The target is an EthD domain-containing protein from Pleosporales.

Target sequence: MAATPATKYPVVLVTVATRKEGVTRAEFYKHNETYYAPLLEQKAGKVHPLAWNRLYHVDESEAPIGLSRVLIGSDSADDVFDWDCKGEMVFADELHLQQFITFMHSEEALVVLAEEEKFADPTKTKLLVMKRGGCEIGL

Starting minibinder sequence: MSDKVLKKPLGFPSFVFVKDKNGKRFYLVGNFVVKSRKELEEKLKKALEEFIKKHPNIDRKEAEEQIKKQLNFFEKRVRYREQ

Here is the predicted structure of the unmutated complex.
């Protein structure tokens, strides 16, 4: 039985971001979480995604014993894990996504785009509109 | 100076939202790295032509208008960056 409930919020914008040259992974994490994410929320206001889930690589210095994930090899030349933050921005529907994209192309968003350049490398930033499938934990 | 060539490339995610004659919606995304408005225009137009080959019923005029908006915003980003 593989049927899952219909996903309430299937419209997502998936992102990957890479730290700027000269920025440590710790500095990137701190700036993204404490400065950039709040700035985007402040400027986007009502059109901000319903949720913006962010994934970072595990820092083994933070995990004294136990969980450690190390990619030791791949037959693929595709480096799908070569990023510093992978994000999922969840929207209420297609209209909400379009409103957010419109905001990001407005003069009010210019400060947000400039802030990204302080700690990330925008030439390595990638985005794609994707469909979110079912969720086992109801998030 | 709409044809200015930047010293440092600009990462420019581009979005084009179009419909076909049946009302089917497409969300076209380009993750481009460019040094000029001309380069961005060339990449966007090439991508649109390739998409149209697979989807000949899309509203080309709507897509071209959105490409123009992308190019205009590119210029705004360049000016802001240089302040």
């Amino acid at each position: 039985m593989a049927a899952t409930p219909a996903t309430k919020y299937p419209v997502v914008l998936v992102t990957v971001a890479t730290r700027k040259e000269g920025v440590t992974r710790a500095e990137f994490y701190k700036h993204n979480e404490t400065y950039y994410a709040p700035l985007l929320e402040q400027k986007a206001g009502k059109v901000h995604p319903l949720a913006w889930n962010r994934l970072y690589h595990v820092d083994e210095s933070e995990a004294p014993i136990g969980l450690s994930r190390v990619l030791i090899g791949s037959d693929s030349a595709d480096d799908v894990f070569d990023w510093d933050c992978k994000g999922e921005m969840v929207f209420a529907d297609e209209l909400h996504l379009q409103q957010f994209i419109t905001f990001m192309h407005s003069e009010e968003a210019l400060v947000v785009l400039a802030e990204e350049e302080k700690f990330a490398d925008p030439t390595k930033t990638k985005l794609l509109v994707m469909k979110r499938g079912g969720c086992e934990i109801g998030l | 100076m709409s044809d200015k060539v930047l010293k440092k490339p600009l990462g420019f995610p581009s979005f084009v939202f179009v419909k076909d004659k049946n009302g089917k919606r497409f969300y076209l995304v380009g993750n481009f790295v460019v040094k000029s408005r001309k380069e961005l225009e060339e990449k966007l137009k090439k991508a649109l032509e390739e998409f149209i080959k697979k989807h000949p019923n899309i509203d080309r005029k709507e897509a071209e208008e959105q490409i123009k908006k992308q190019l205009n915003f590119f210029e705004k980003r360049v000016r802001y960056r240089e302040q």

All structures and binding effects described here are computational predictions, not measurements.

## Candidate 1

Is predicted binding to the target lower or higher after p.Gly11Gln?

Result: Much lower, so the starting design remains the parent, the best design so far. Gly11, in the binder's first strand, lies just within reach of target Pro122 and Thr123. With glutamine, the binder cannot be placed reliably. The site may lack room for a side chain or need glycine's backbone flexibility.

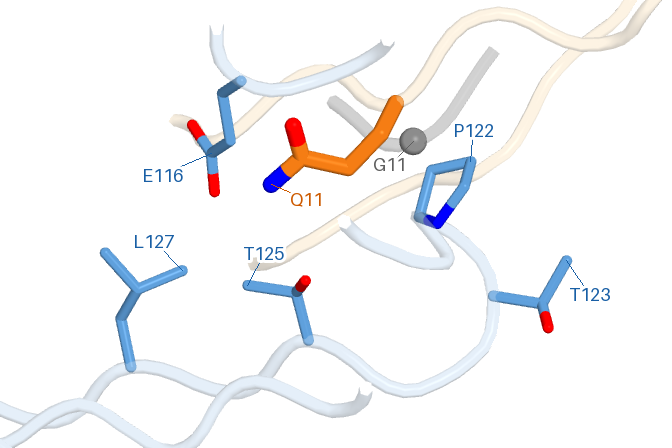
p.Gly11Gln near target Pro122 and Thr123, with the old side chain gray, the new one orange and target residues blue. Only one of the repeated predictions is pictured each time, with dashes for its possible hydrogen bonds; the text goes by what most predictions agree on, which may be fewer bonds.

## Candidate 2

What is the expected affinity change for p.Leu10Glu/p.Phe15Tyr/p.Tyr80Val?

Result: A large decrease; the parent stays. In the parent, Leu10 grazes target Glu117, and Phe15 nestles among target Leu13, Ile101, His105 and Leu127. Tyr80, on the binder's second helix, covers target Leu110, Val111 and Ala114. The variant has no dependable binding geometry, and this comparison cannot single out a cause.

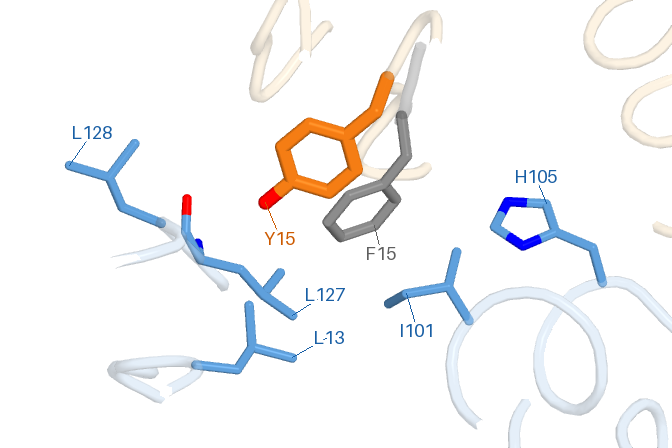
p.Phe15Tyr, overlaid on the parent's pose, with target Leu13, Ile101, His105 and Leu127.

## Candidate 3

Is p.Phe15His/p.Tyr27Pro/p.Arg77Glu predicted to make the binder stickier?

Result: No, far less sticky, with no credible docking; the parent stays. Histidine brings polarity to Phe15's mostly greasy site. Proline removes Tyr27's hydrogen bond to target Glu94 and may distort the binder's second strand. Glutamate replaces Arg77's salt bridge to target Glu117 with a like charge. Any of these could contribute.

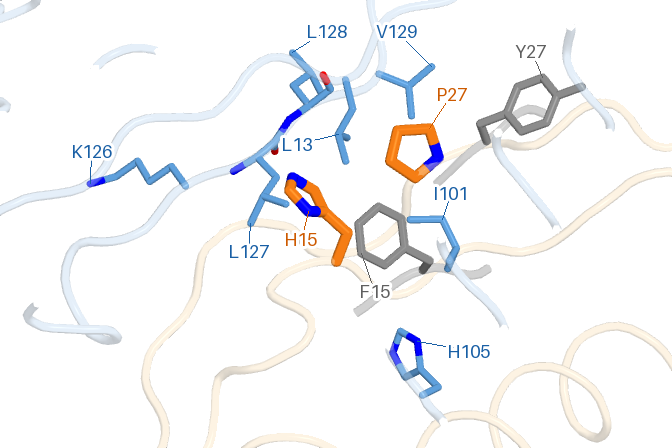
p.Phe15His/p.Tyr27Pro, overlaid on the parent's pose, with target Ile101, His105, Leu127 and Val129.

## Candidate 4

What is the modelled binding consequence of p.Phe15Pro/p.Val33Ser/p.Tyr80Arg?

Result: Decline. It is steep, the binder's placement is uncertain, and the parent stays. The binder gives up two aromatic rings that cover hydrophobic target surface, along with the valine that meets target Thr123. Proline also suits strands poorly, though the individual effects are inseparable.

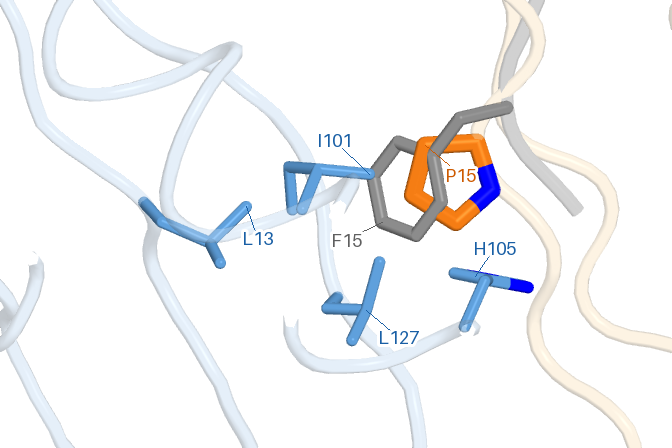
p.Phe15Pro with target Leu13, Ile101, His105 and Leu127.

## Candidate 5

Does computed binding go down or up after p.Tyr27Ala?

Result: Down, so the parent is kept. Binder Tyr27 hydrogen-bonds to target Glu94 and rests against both it and Val129. Alanine retains only a faint touch on Val129, and binder Phe15 loses target His105. Tyrosine probably suits this mixed surface by offering both a ring and a hydroxyl.

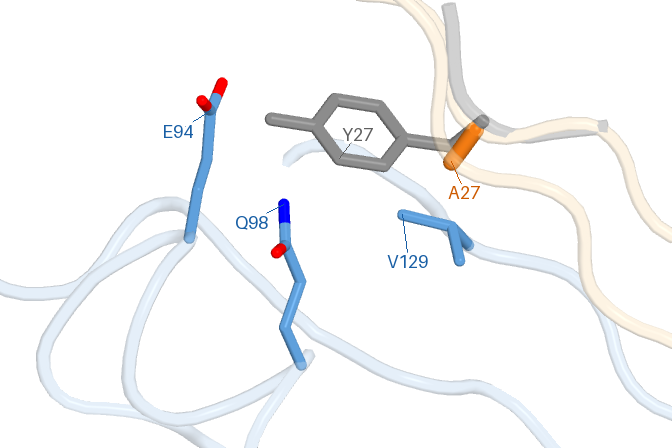
p.Tyr27Ala with target Glu94, Gln98 and Val129.

## Candidate 6

What affinity change is expected for p.Val29Thr/p.Arg77Tyr/p.Tyr80Phe?

Result: None to speak of; the parent stays. Binder Tyr77 trades the salt bridge for a hydrogen bond to target Glu117, spreads across Leu110, Leu113 and Ala114, and hydrogen-bonds to the backbone of the latter two. Binder Phe80 keeps tyrosine's partners, while Thr29 only brushes target Leu128, which valine contacted fully. Gains and losses may cancel.

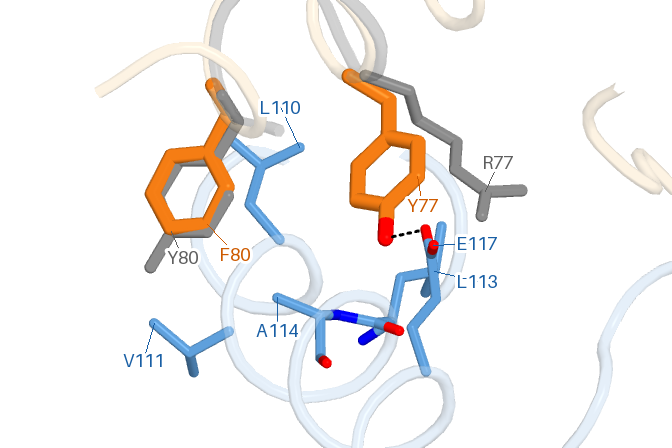
p.Arg77Tyr/p.Tyr80Phe with target Leu110, Val111, Leu113, Ala114 and Glu117.

## Candidate 7

Does p.Asn31Ser make the modelled binder stickier?

Result: No, less sticky, and the parent stands. Asn31, in the binder's second strand, lies against target Lys126 and hydrogen-bonds to the backbone of Leu127. Serine may be too short for that role, although the variant's placement is too uncertain to tell.

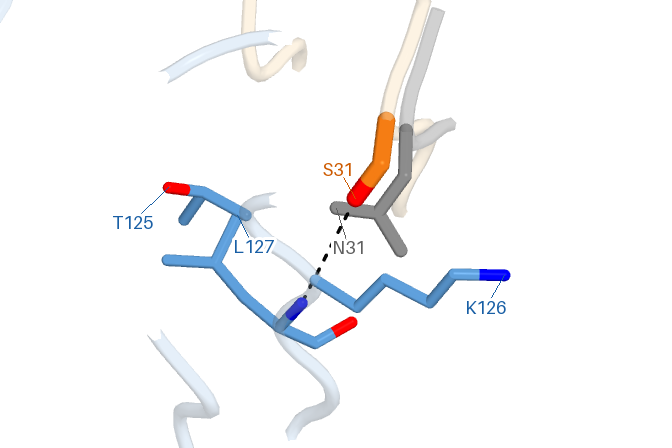
p.Asn31Ser with target Thr125, Lys126 and Leu127.

## Candidate 8

Which word describes the predicted binding consequence of p.Leu10Glu alone?

Result: Decline. The drop is large, no reliable complex emerges, and the parent stays. Binder Leu10 makes only marginal contact with target Glu117, but a glutamate there may be repelled. This mutation could be enough to explain candidate 2, which therefore says little about its other mutations.

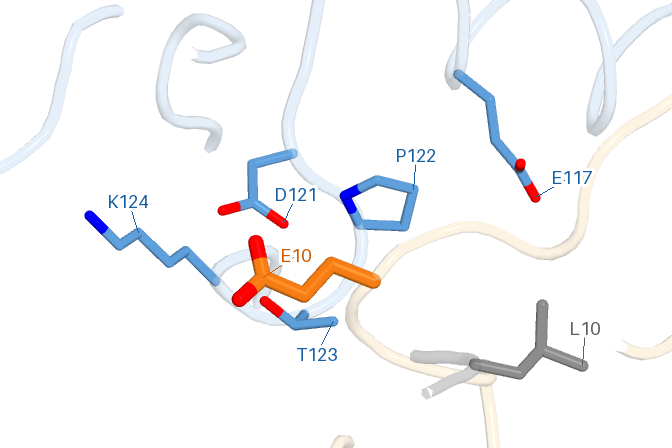
p.Leu10Glu, overlaid on the parent's pose, with target Glu117, Asp121 and Pro122.

## Candidate 9

Is predicted binding lower or higher after p.Arg77Trp?

Result: Higher, and this becomes the parent. Arginine contacted target Leu113 and paired with Glu117; tryptophan lies across Leu110, Leu113, Ala114 and Glu117. Covering this largely nonpolar helix face appears to outweigh the salt bridge. Tyrosine covered it in candidate 6 without a net gain, but came with other mutations.

The binder's strand contacts shift too. Pro13's backbone gains a hydrogen bond to target His105, Asn31 gains one to the backbone of target Pro122, and Val29 moves from target Leu128 to Leu127. Binder Phe15 and Tyr27 lose contact with target His105 and Val129, respectively.

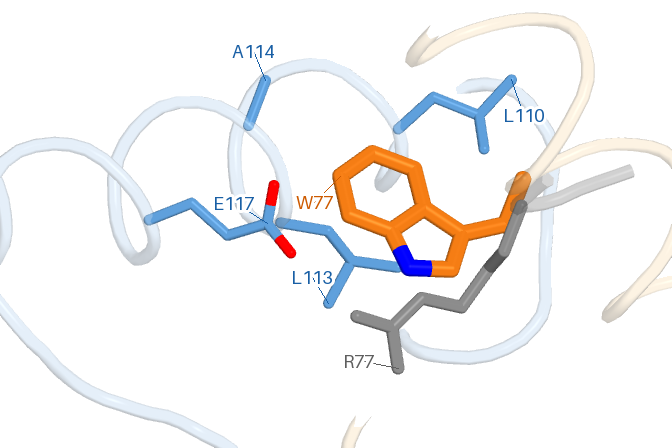
p.Arg77Trp with target Leu110, Leu113, Ala114 and Glu117.

## Candidate 10

What is the expected affinity change for p.Ser14Ala/p.Phe17Ile/p.Tyr80Leu?

Result: A large decrease, without a trustworthy binding mode; the parent stays. Binder Ser14 only skims target His105, whereas Phe17 leans on target Gln98 and Ile101, and Tyr80 on Leu110 and Ala114. Smaller aliphatic groups may cover these surfaces less well than rings, but no mutation is isolated.

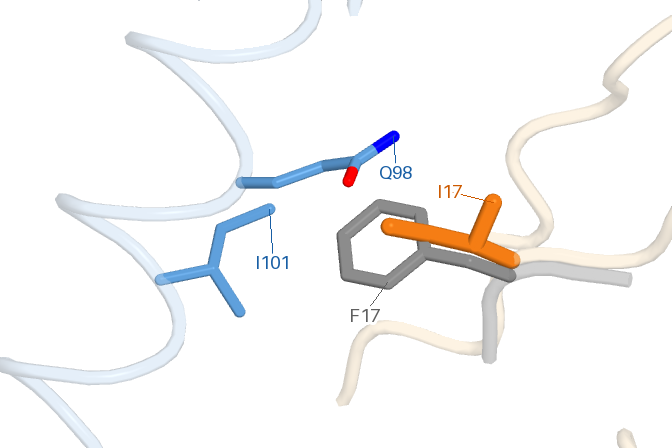
p.Phe17Ile with target Gln98 and Ile101.

## Candidate 11

Is the binder predicted to be stickier with p.Pro13Asn/p.Arg25Tyr/p.Phe51Leu?

Result: Yes, stickier, and all three mutations carry forward. Binder Asn13 keeps proline's contact with target Leu127, though its backbone hydrogen bond to His105 is not seen here. Binder Tyr25 exchanges arginine's salt bridge to target Glu94 for contact with Gln98. Position 51, in the binder's first helix, has no lasting target contact either way. The contacts do not clearly explain the gain.

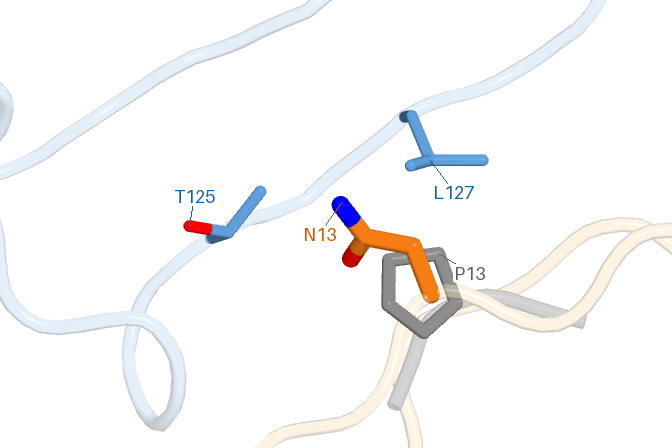
p.Pro13Asn with target Thr125 and Leu127.

## Candidate 12

What is the computed binding consequence of p.Gly30Glu?

Result: Improvement. This becomes the parent. Like glycine, binder Glu30 hardly reaches target Leu127. The gains lie elsewhere: binder Phe12 meets target His105, and binder Tyr27 and Val29 both engage target Val129. Replacing a flexible glycine may steady the second strand.

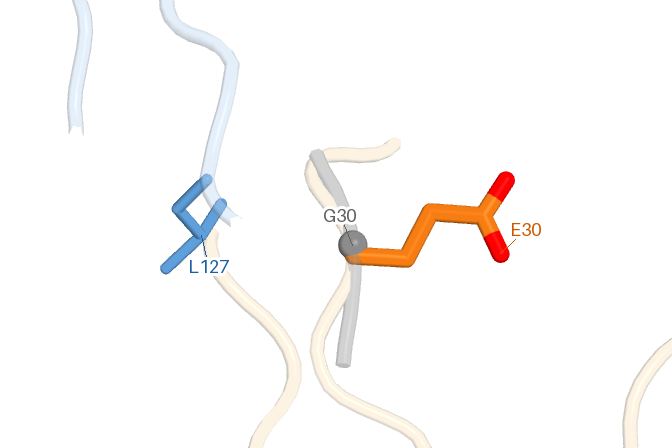
p.Gly30Glu with target Leu127.

## Candidate 13

Is modelled binding weaker or stronger after p.Asn57Asp/p.Gln70Ala?

Result: Stronger, and both mutations join the parent. Binder loop position 57 makes no persistent target contact before or after. On the second helix, Gln70 pressed against target His105, which alanine just grazes. Binder Phe15 gains a backbone hydrogen bond to His105, and Tyr27 reaches target Ile101. Alanine may let the strands settle closer, but Asp57 could also contribute.

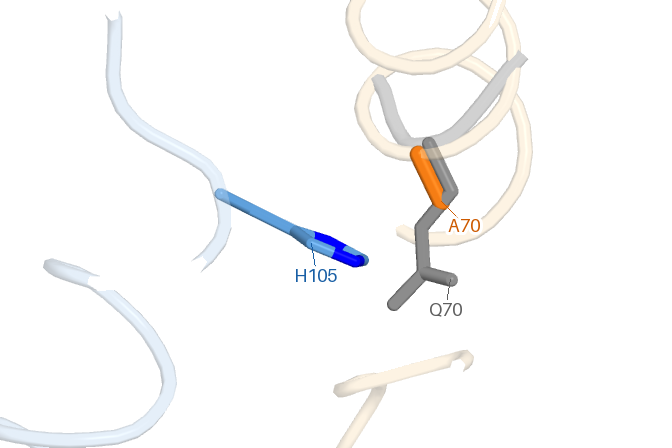
p.Gln70Ala with target His105.

## Candidate 14

What change in affinity is expected for p.Ala70Glu?

Result: A large decrease; the parent stays. Binder Glu70 contacts and hydrogen-bonds to target His105, but binder Phe12 and the Asn13 backbone lose their hold on it. Binder Phe15 gains target Leu13 while losing Met104. The longer side chain seems to compete with the first strand for His105.

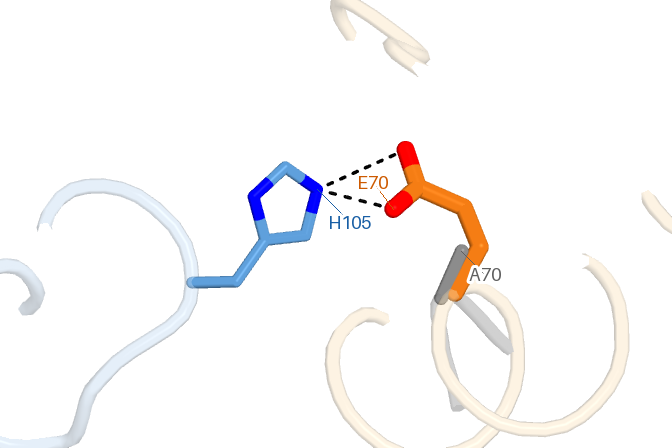
p.Ala70Glu with target His105.

## Candidate 15

Does p.Ala70Gly make the binder stickier in the prediction?

Result: No, far less sticky, so alanine stays. Glycine loses the light touch on target His105. Binder Phe12 also lets go of His105, and Phe15 loses both its backbone hydrogen bond there and its contact with target Met104. Smallness alone is apparently insufficient: alanine's methyl may help by stabilizing the binder's helix.

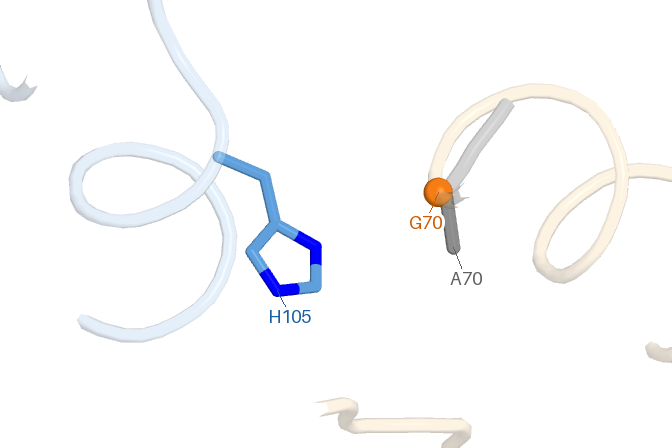
p.Ala70Gly with target His105.

## Candidate 16

What verdict sums up the predicted binding consequence of p.Phe15Ala/p.Tyr25Trp/p.Ala70Ser?

Result: Decline. The parent stays. Binder Ala15 retains target Ile101 but gives up Met104, His105 and Leu127. Binder Trp25 adds target Glu94 to Gln98, and Ser70 brushes His105 as alanine did. Binder Tyr27 and Tyr80 lose target Ile101 and Val111, respectively. The missing phenyl ring is a plausible cause, though it is not tested alone.

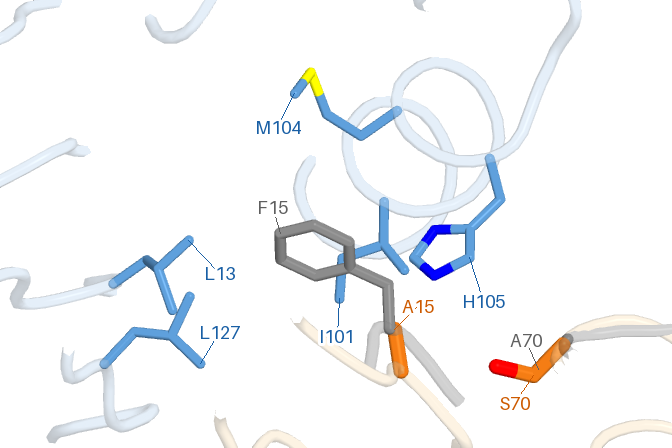
p.Phe15Ala/p.Ala70Ser with target Ile101, Met104, His105 and Leu127.

## Candidate 17

Is computed binding lower or higher after p.Phe12Arg/p.Tyr25His/p.Val33Lys?

Result: Much lower; the parent stays. Binder Arg12 abandons target His105 for a slight touch on Pro122, His25 shifts from target Gln98 to Glu94, and Lys33 still meets target Thr123. Binder Phe15, Tyr27 and Val29 lose target Met104, Ile101 and Leu127, respectively. Together, the more polar side chains seem to loosen the hydrophobic interface.

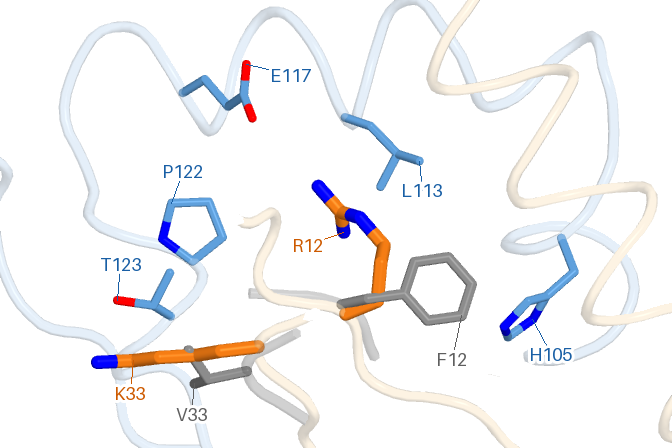
p.Phe12Arg/p.Val33Lys with target His105, Pro122 and Thr123.

## Candidate 18

What is the expected affinity change for p.Phe73Asn?

Result: A large decrease; the parent stays. Phe73, on the binder's second helix, spans target His105, Ser106, Leu110 and Leu113, while asparagine reaches only His105. Binder Phe12 loses His105, and Phe15 loses Met104 and its hydrogen bond to His105. A new bond from binder Asn31 to the target Thr125 backbone does not compensate. The ring probably both covers the leucines and supports the neighboring strand.

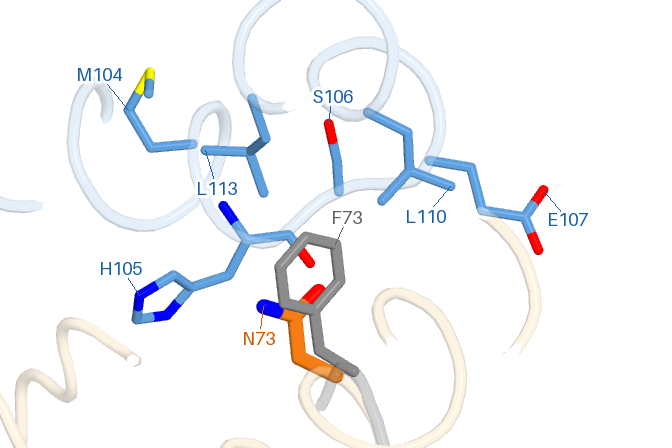
p.Phe73Asn with target His105, Ser106, Leu110 and Leu113.

## What the predictions favor

The best design is candidate 13, which carries p.Pro13Asn/p.Arg25Tyr/p.Gly30Glu/p.Phe51Leu/p.Asn57Asp/p.Gln70Ala/p.Arg77Trp. It is predicted to bind far better than the start, with a confidently modelled interface.

Final sequence: MSDKVLKKPLGFNSFVFVKDKNGKYFYLVENFVVKSRKELEEKLKKALEELIKKHPDIDRKEAEEQIKKALNFFEKWVRYREQ

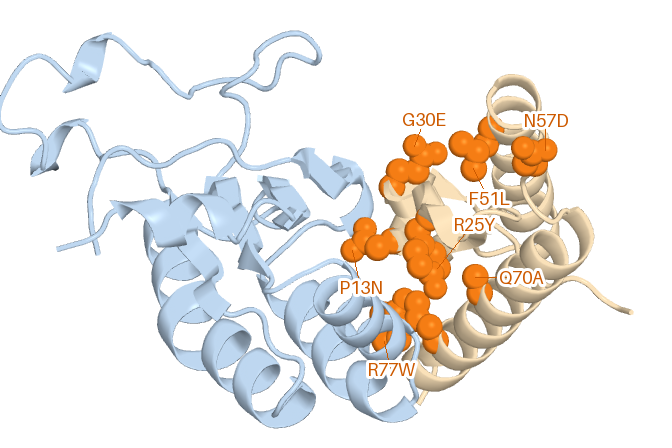
The final complex, with the target pale blue, the binder pale orange and side chains that differ from the start as orange spheres.

The predictions favor aromatic cover for the target helix bearing Leu110, Val111, Leu113 and Ala114, supplied by binder Phe73, Trp77 and Tyr80. Evidence is most direct at positions 73 and 77. At the edges, binder Lys76 and Arg81 form salt bridges to target Glu107 and Glu117.

On the binder's strands, the favored design uses rings at Phe12, Phe15, Phe17 and Tyr25 to cover target Gln98, Ile101, Met104, His105 and Leu127, although none is tested singly. Position 27 favors tyrosine, which finally hydrogen-bonds to target Glu94 and Gln98 while contacting Leu97, Ile101 and Val129. Binder Val29 adds nonpolar contact with target Leu127 and Val129. Position 31 prefers asparagine, which reaches the target backbone, to serine, and position 30 prefers glutamate to glycine.

Target His105 hydrogen-bonds to the binder backbone at positions 13 and 15, an arrangement favored by alanine at binder position 70 over glutamate or glycine. Elsewhere on the binder, the predictions argue against glutamate at position 10, glutamine in place of Gly11, and small replacements for the rings of Tyr27 and Phe73.